# Mutating a minibinder against an anaerobic ribonucleotide reductase

The target was the large subunit of the class III (anaerobic) ribonucleotide reductase from Lactobacillales, possibly just one domain of it.

Target sequence: MIALEEKITILPTLFVEKRDGRRVVFDVDKIDKALHKAADKVMDVTPLVEKRLNALTERIVTEIHSRFPQGVKIYEIQNIVEHELLEAKEYALAEEYITYRTQRDFERSKSDRYQL

Starting minibinder: DTEAFLREAEEIAREGDYLRLRLAVLAFLRSIRKGNERIREAIYAAFDRSRGRPDDPRFLARLLTEALESA

Computed backbone of the complex, before any changes:
């Protein structure tokens, strides 16, 4: 929705601390893309569904800025996404997002054993 | 079968494998039929609460046990 993009654009800049210690500018589009990726796997993304995803993105972004105005870590973002999906009772989306996150974390833990 | 799932969850938790426990929970959720909405909601509530101690599989296992035994 037009209002979502305008509200998010006026928020102050927020930095994300990556796992390797780098700090990057928080990108709302990554939240939107993550929700759409999960939605594509579990439902038909109609205009009504799109409106729901945009509302979820707005809630998530607002919560991140409220709780972590001085900077946020990746796992903190992911925890907020999981919570907001479950709070909204978006169980199909939550299950897909949690599965994706958990498998990526599991694969990363196996990669860390190779000491690169 | 909730009893079998909880025994598996406790065993994984004793091994200290939080990620494997999360995968086991997701597999159980996929195995539940539509008519078990009460059980599904209990599991999701336990998942949400577990984020307070995200690297503690025993905490998640305890939450799962409490939730499913009251459901």
């Amino acid at each position: 929705m037009i209002a979502l993009e305008e509200k998010i654009t006026i928020l102050p800049t927020l930095f994300v601390e990556k796992r390797d210690g780098r700090r990057v500018v928080f990108d709302v589009d990554k939240i939107d893309k993550a929700l759409h990726k999960a939605a594509d796997k579990v439902m038909d993304v109609t205009p009504l569904v799109e409106k729901r995803l945009n509302a979820l993105t707005e809630r998530i972004v607002t919560e991140i800025h409220s709780r972590f105005p001085q900077g946020v870590k990746i796992y903190e973002i992911q925890n907020i996404v999981e919570h907001e999906l479950l709070e909204a009772k978006e169980y199909a989306l939550a299950e897909e997002y949690i599965t994706y996150r958990t498998q990526r974390d599991f694969e990363r833990s196996k990669s860390d054993r190779y000491q690169l | 079968d909730t009893e079998a799932f909880l025994r598996e969850a406790e065993e994984i938790a004793r091994e200290g494998d939080y990620l494997r426990l999360r995968l086991a929970v997701l597999a159980f959720l996929r195995s539940i039929r539509k008519g078990n909405e009460r059980i599904r909601e209990a599991i999701y509530a336990a998942f949400d609460r577990s984020r307070g101690r995200p690297d503690d599989p025993r905490f998640l296992a305890r939450l799962l046990t409490e939730a499913l035994e009251s459901a």

Every structure and every effect on binding below was computed from a model's prediction of the interface, and none was measured.

## Candidate 1: R51S

R51S scored below the starting design, which remained the incumbent, the best design so far. In the binder's third helix, R51 had rested against target H83, though close to the like-charged target R67. Serine removed that charge but was probably too short to reach the histidine, and the complex could not be modelled reliably.

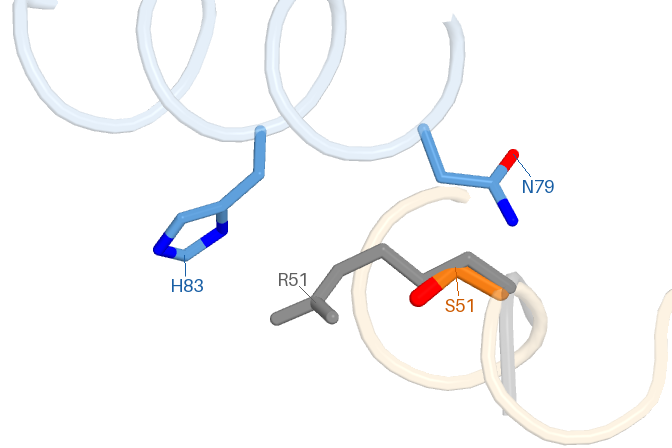
R51S overlaid on the earlier pose near target N79 and H83, with the old side chain gray, the new one orange and target residues blue. In every panel, a dashed line is a polar contact in that particular model; the discussion ignores those that don't recur across predictions.

## Candidate 2: L19W + L26Y + R40Y

Predicted affinity fell with L19W + L26Y + R40Y. In the binder's second helix, L19 had lain against target D105 and F106, and L26 against target I98 and T99, while R40 in the third only grazed target E95. The bulky rings may have crowded the interface, but no dependable pose emerged to show it.

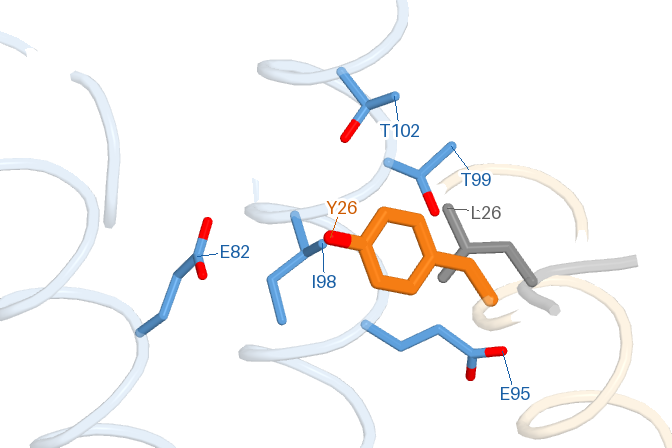
L26Y with target E82, E95, I98, T99 and T102.

## Candidate 3: L26F + E41D + D48M

L26F + E41D + D48M underperformed in silico. It enlarged binder L26, shortened the third-helix glutamate that touched target Y91, and gave up the hydrogen bond from binder D48 to target H83. With the binder's placement uncertain, no single mutation could be blamed.

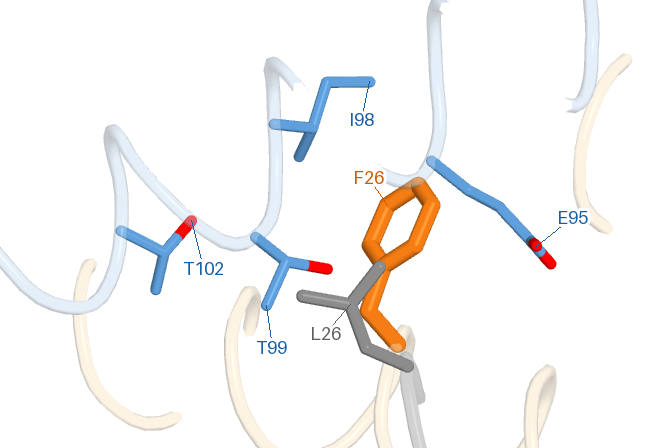
L26F with target E95, I98, T99 and T102.

## Candidate 4: L19V + L26A + R40A

L19V + L26A + R40A scored below the incumbent and had no reliable pose. The binder positions enlarged in candidate 2 were now trimmed, plausibly leaving gaps beside target F106 and I98. Neither changing all three to larger residues nor changing them to smaller ones helped.

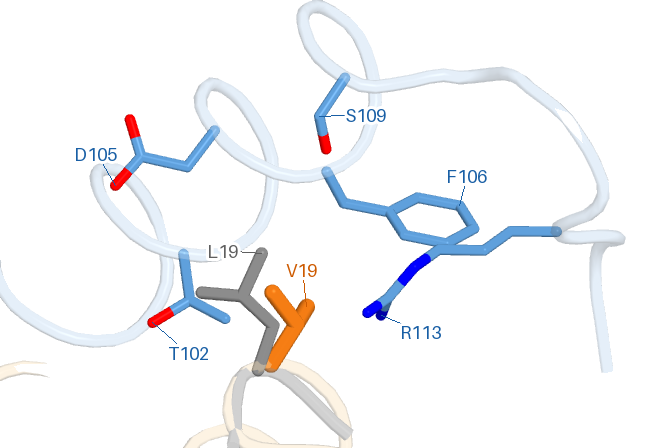
L19V with target T102, D105, F106, S109 and R113.

## Candidate 5: F47E

With F47E alone, predicted affinity dropped. Binder F47, in the third helix, had leaned on target I98. No convincing complex was found for the mutant, but the likely cost was placing a carboxylate, which prefers water, against a hydrocarbon side chain.

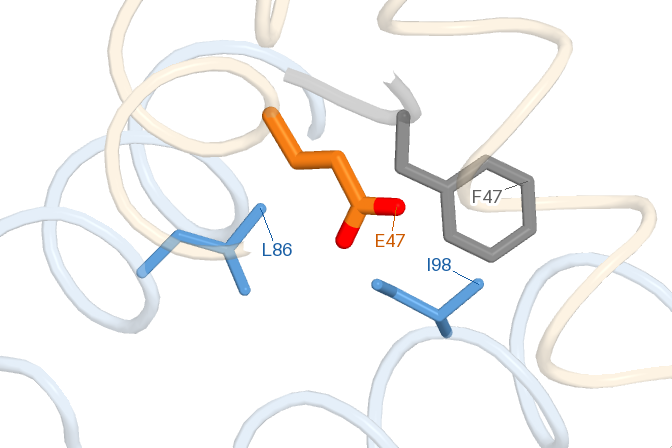
F47E overlaid on the earlier pose, with target L86 and I98.

## Candidate 6: Y44T

Y44T underperformed the incumbent in silico. The ring of binder Y44, also in the third helix, had spanned target L86 and Y91. Threonine keeps a hydroxyl but has far less reach and no flat face, which may explain why the binder found no clear position.

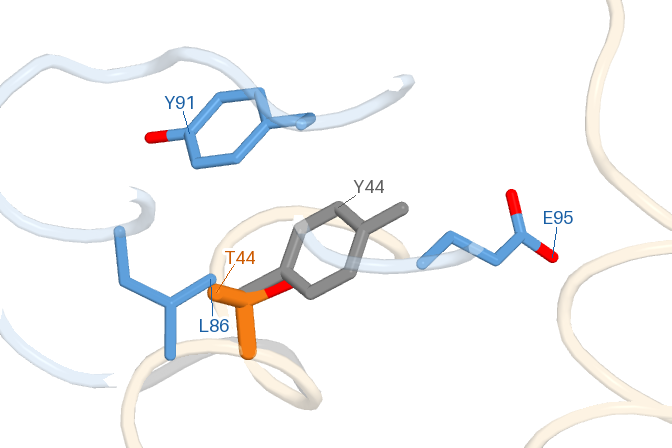
Y44T overlaid on the earlier pose, with target L86, Y91 and E95.

## Candidate 7: L19Y + R22L

L19Y + R22L scored lower, with an uncertain pose. Binder R22, in the second helix, had formed a salt bridge with target E82 and a hydrogen bond with target T102. Leucine could make neither, although it removed a positive charge near target R101. The larger ring at binder position 19 may also have contributed.

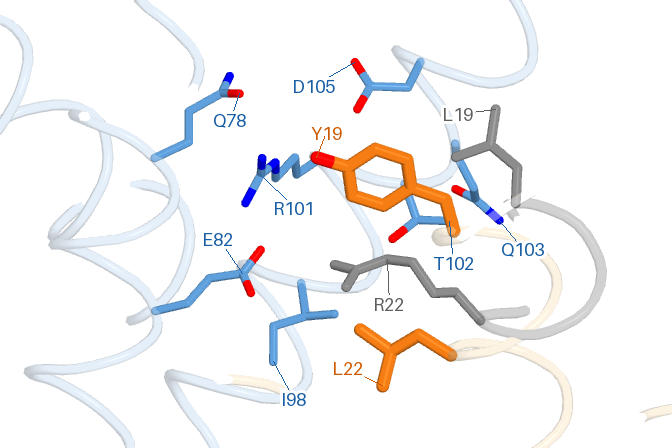
L19Y + R22L overlaid on the earlier pose, with target Q78, E82, I98, R101, T102, Q103 and D105.

## Candidate 8: L26Y

L26Y by itself lowered predicted affinity. Binder L26 had fitted against target I98 and T99, and with tyrosine there the complex could not be placed with confidence. A long, rigid ring may not suit that space. This mutation alone could therefore account for candidate 2's decline.

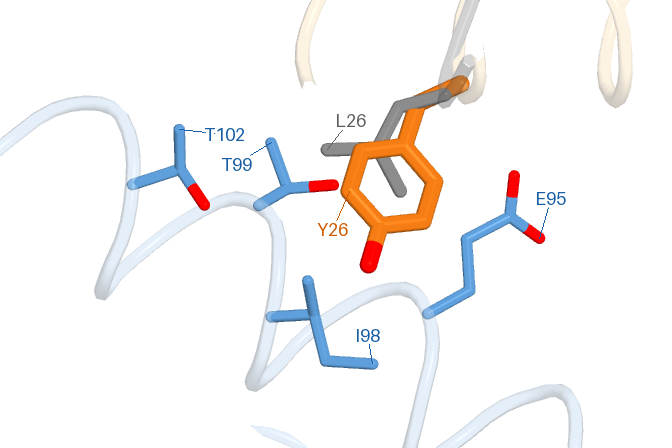
L26Y overlaid on the earlier pose, with target E95, I98, T99 and T102.

## Candidate 9: L26V + L29R + D48N

L26V + L29R + D48N came in below the incumbent. On the binder, it shortened L26, added charge where L29 had brushed target E95, and neutralized D48 beside target E87. Both charge changes looked reasonable near glutamates, but no trustworthy pose resulted. Every replacement of L26, larger or smaller, had been part of a lower-scoring design.

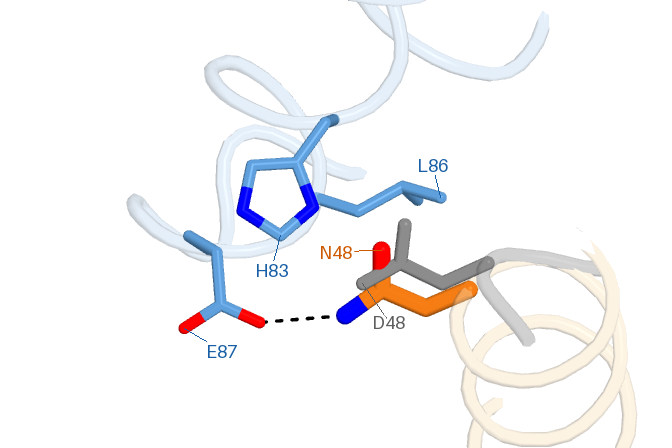
D48N with target H83, L86 and E87.

## Candidate 10: R30A + Y44I + F47W

Predicted affinity declined with R30A + Y44I + F47W. Alanine could not keep binder R30's hydrogen bond to target T99, isoleucine took away the ring facing target L86 and Y91, and tryptophan added bulk by target I98. The pose was too uncertain to separate these effects.

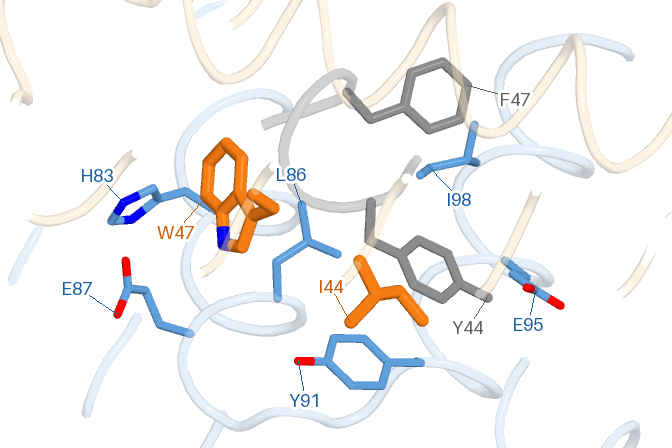
Y44I and F47W with target H83, L86, E87, Y91, E95 and I98.

## Candidate 11: R22K + E41R

R22K + E41R underperformed in silico. Lysine preserved the positive charge that had paired with target E82, while arginine reversed the binder's charge next to target Y91. Without a dependable model of the complex, it was unclear which mattered.

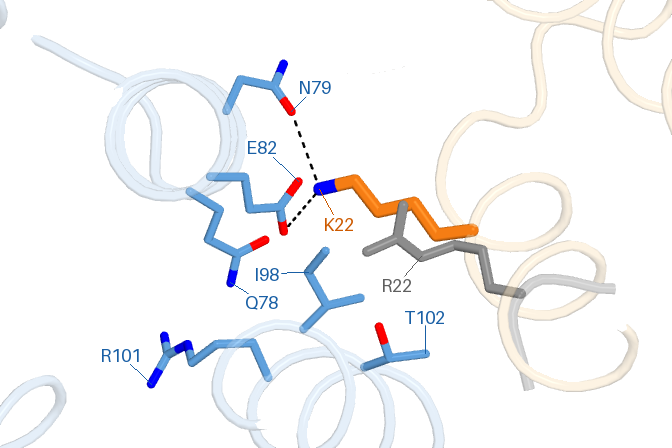
R22K with target Q78, N79, E82, I98, R101 and T102.

## Candidate 12: E37R + D48L

E37R + D48L scored far above the starting design and became the incumbent. Binder D48 had hydrogen-bonded to target H83, but it also held a negative charge close to target E87. Leucine packed against both, so relieving the repulsion and adding nonpolar surface probably outweighed the lost bond.

Elsewhere, binder L26 reached target T102, binder L29 and Y44 engaged target E95, and binder R51 no longer sat near target R67. Position 37 in the third helix had no lasting target contact before or after. That pointed to D48L as the main cause, though it was never tested alone.

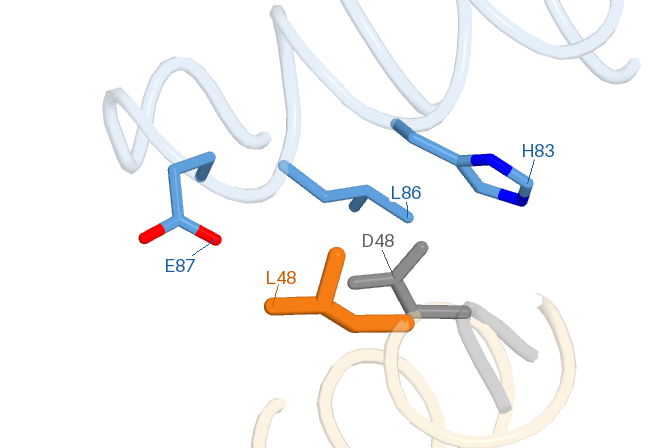
D48L with target H83, L86 and E87.

## Candidate 13: E41N + L48F

Predicted affinity fell with E41N + L48F. Binder E41 had no stable contact in the new incumbent, and asparagine only skimmed target Y91. Phenylalanine at 48 touched target L86 and E87 but lost leucine's contact with target H83, suggesting that shape mattered here as well as hydrophobicity.

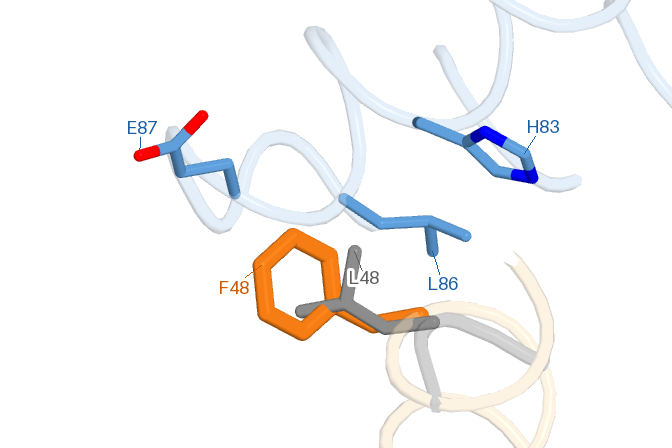
L48F with target H83, L86 and E87.

## Candidate 14: R51Y

R51Y outperformed the incumbent in silico and replaced it. Where the binder's arginine had touched only target H83, tyrosine lay across target N79, E82 and H83 and hydrogen-bonded to E82. Together with the drop seen for serine, this suggested that the position rewards a side chain large enough to cover the target helix, particularly a ring with a polar tip.

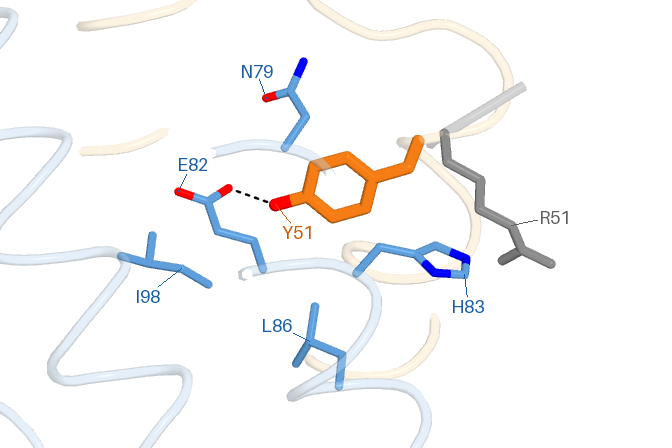
R51Y with target N79, E82, H83, L86 and I98.

## Candidate 15: E3R + Y44H + S70A

E3R + Y44H + S70A scored below the incumbent. Binder positions 3 and 70, in the first and last helices, made no lasting target contact. Histidine at 44 kept touching target Y91, reached target K89 and bonded to the backbone of target L86, but lost tyrosine's hydrogen bond to target E95.

Binder R30 gained a salt bridge with target E95, while binder R22, L23 and L26 lost contacts with target T102, F106 and T99, respectively. That loosening of the second helix may have outweighed the gains.

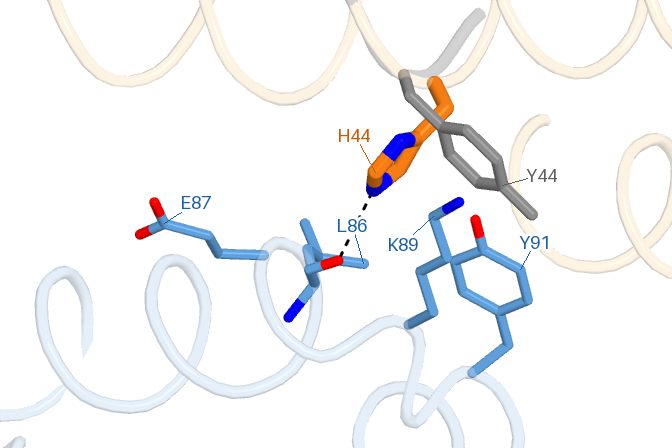
Y44H with target L86, E87, K89 and Y91, the old binder overlaid on the new pose.

## Candidate 16: R22K + K34P + Y44H

Predicted affinity rose with R22K + K34P + Y44H, and it took over as incumbent. Binder K22 kept the salt bridge to target E82 and, although it lost the hydrogen bond to target T102, avoided arginine's closeness to target R101. This time binder H44 held both target Y91 and the hydrogen bond to target E95.

Binder L19, L23 and L26 gained packing on target T102, Q103 and E95, respectively. Proline at 34 had no steady target contact but may have stiffened its loop. R22K and Y44H had each appeared in a lower-scoring candidate, so the gain could be credited only to the combination.

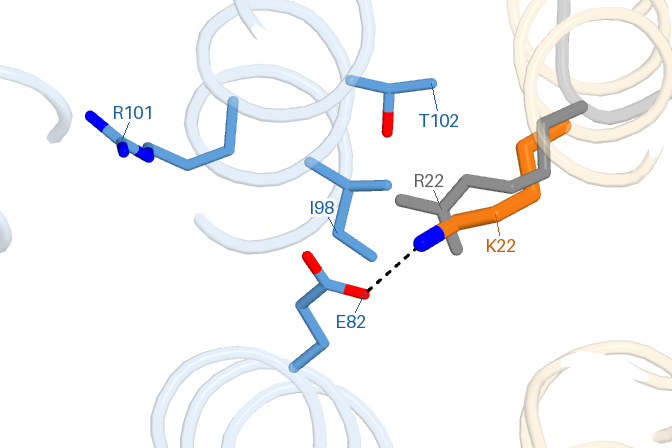
R22K with target E82, I98, R101 and T102.

## Candidate 17: E3R + F28E + D55E

E3R + F28E + D55E scored about level with the incumbent, which stayed. Binder positions 3 and 28 had no persistent target contact in either design, and the longer glutamate at loop position 55 just brushed target Y75 and N79. The interface probably changed too little to matter.

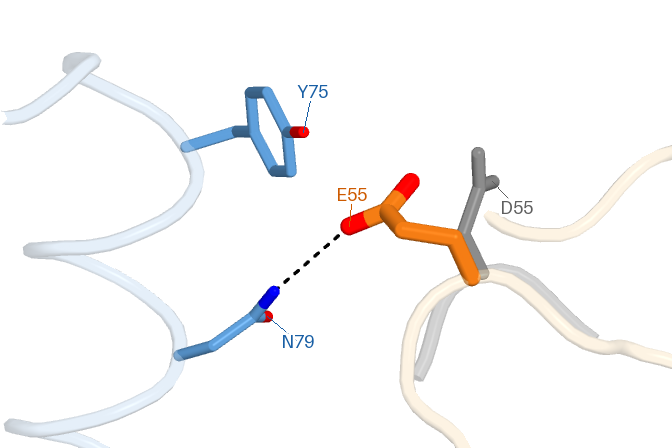
D55E with target Y75 and N79.

## Candidate 18: E41D + F47E + L48F

With E41D + F47E + L48F, predicted affinity fell steeply and no reliable pose remained. Binder E41 had no steady contact to lose, but F47 had covered target L86 and I98, and L48 had met target H83, L86 and E87. Charging one and enlarging the other likely disrupted this shared patch, in line with candidates 5 and 13.

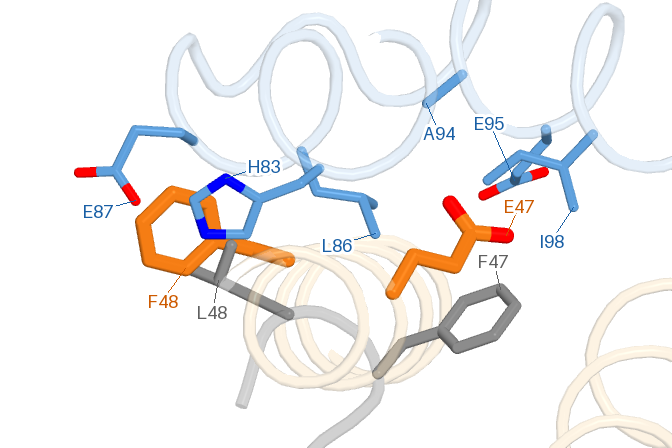
F47E and L48F overlaid on the earlier pose, with target H83, L86, E87, A94, E95 and I98.

## What the target wants from a binder

The best design was candidate 16, carrying R22K + K34P + E37R + Y44H + D48L + R51Y. It scored far above the start, and its interface was predicted with confidence.

Final minibinder: DTEAFLREAEEIAREGDYLRLKLAVLAFLRSIRPGNRRIREAIHAAFLRSYGRPDDPRFLARLLTEALESA

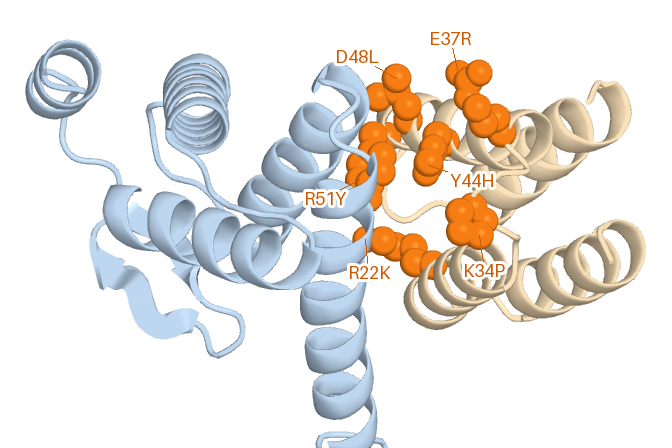
The whole final complex, with the target pale blue, the binder pale orange and side chains that differ from the start as orange spheres.

The predictions favored two binder helices laid against a helical face of the target. On the second helix, leucines at 19, 23, 26 and 29 covered the target from E95 to F106. On the third, F47 supplied nonpolar surface for target L86 and I98, and leucine was the preferred side chain at 48, against target H83, L86 and E87.

Around that packing, the predictions favored partners for the target's glutamates. Target E82 took a salt bridge from binder K22 and a hydrogen bond from Y51, whose ring also covered target N79, H83 and L86. Target E95 paired with binder R40 and H44. Position 44 appeared to need a ring that could lie on target Y91 and also hydrogen-bond, with tyrosine or histidine serving depending on the other mutations.

The predictions argued against an acid at binder position 47, short side chains at 44 or 51, and tyrosine at 26. Less directly, since these changes came in combinations, they disfavored an acid or phenylalanine at 48, losing the positive charge at 22, and resizing the leucines at 19 and 26.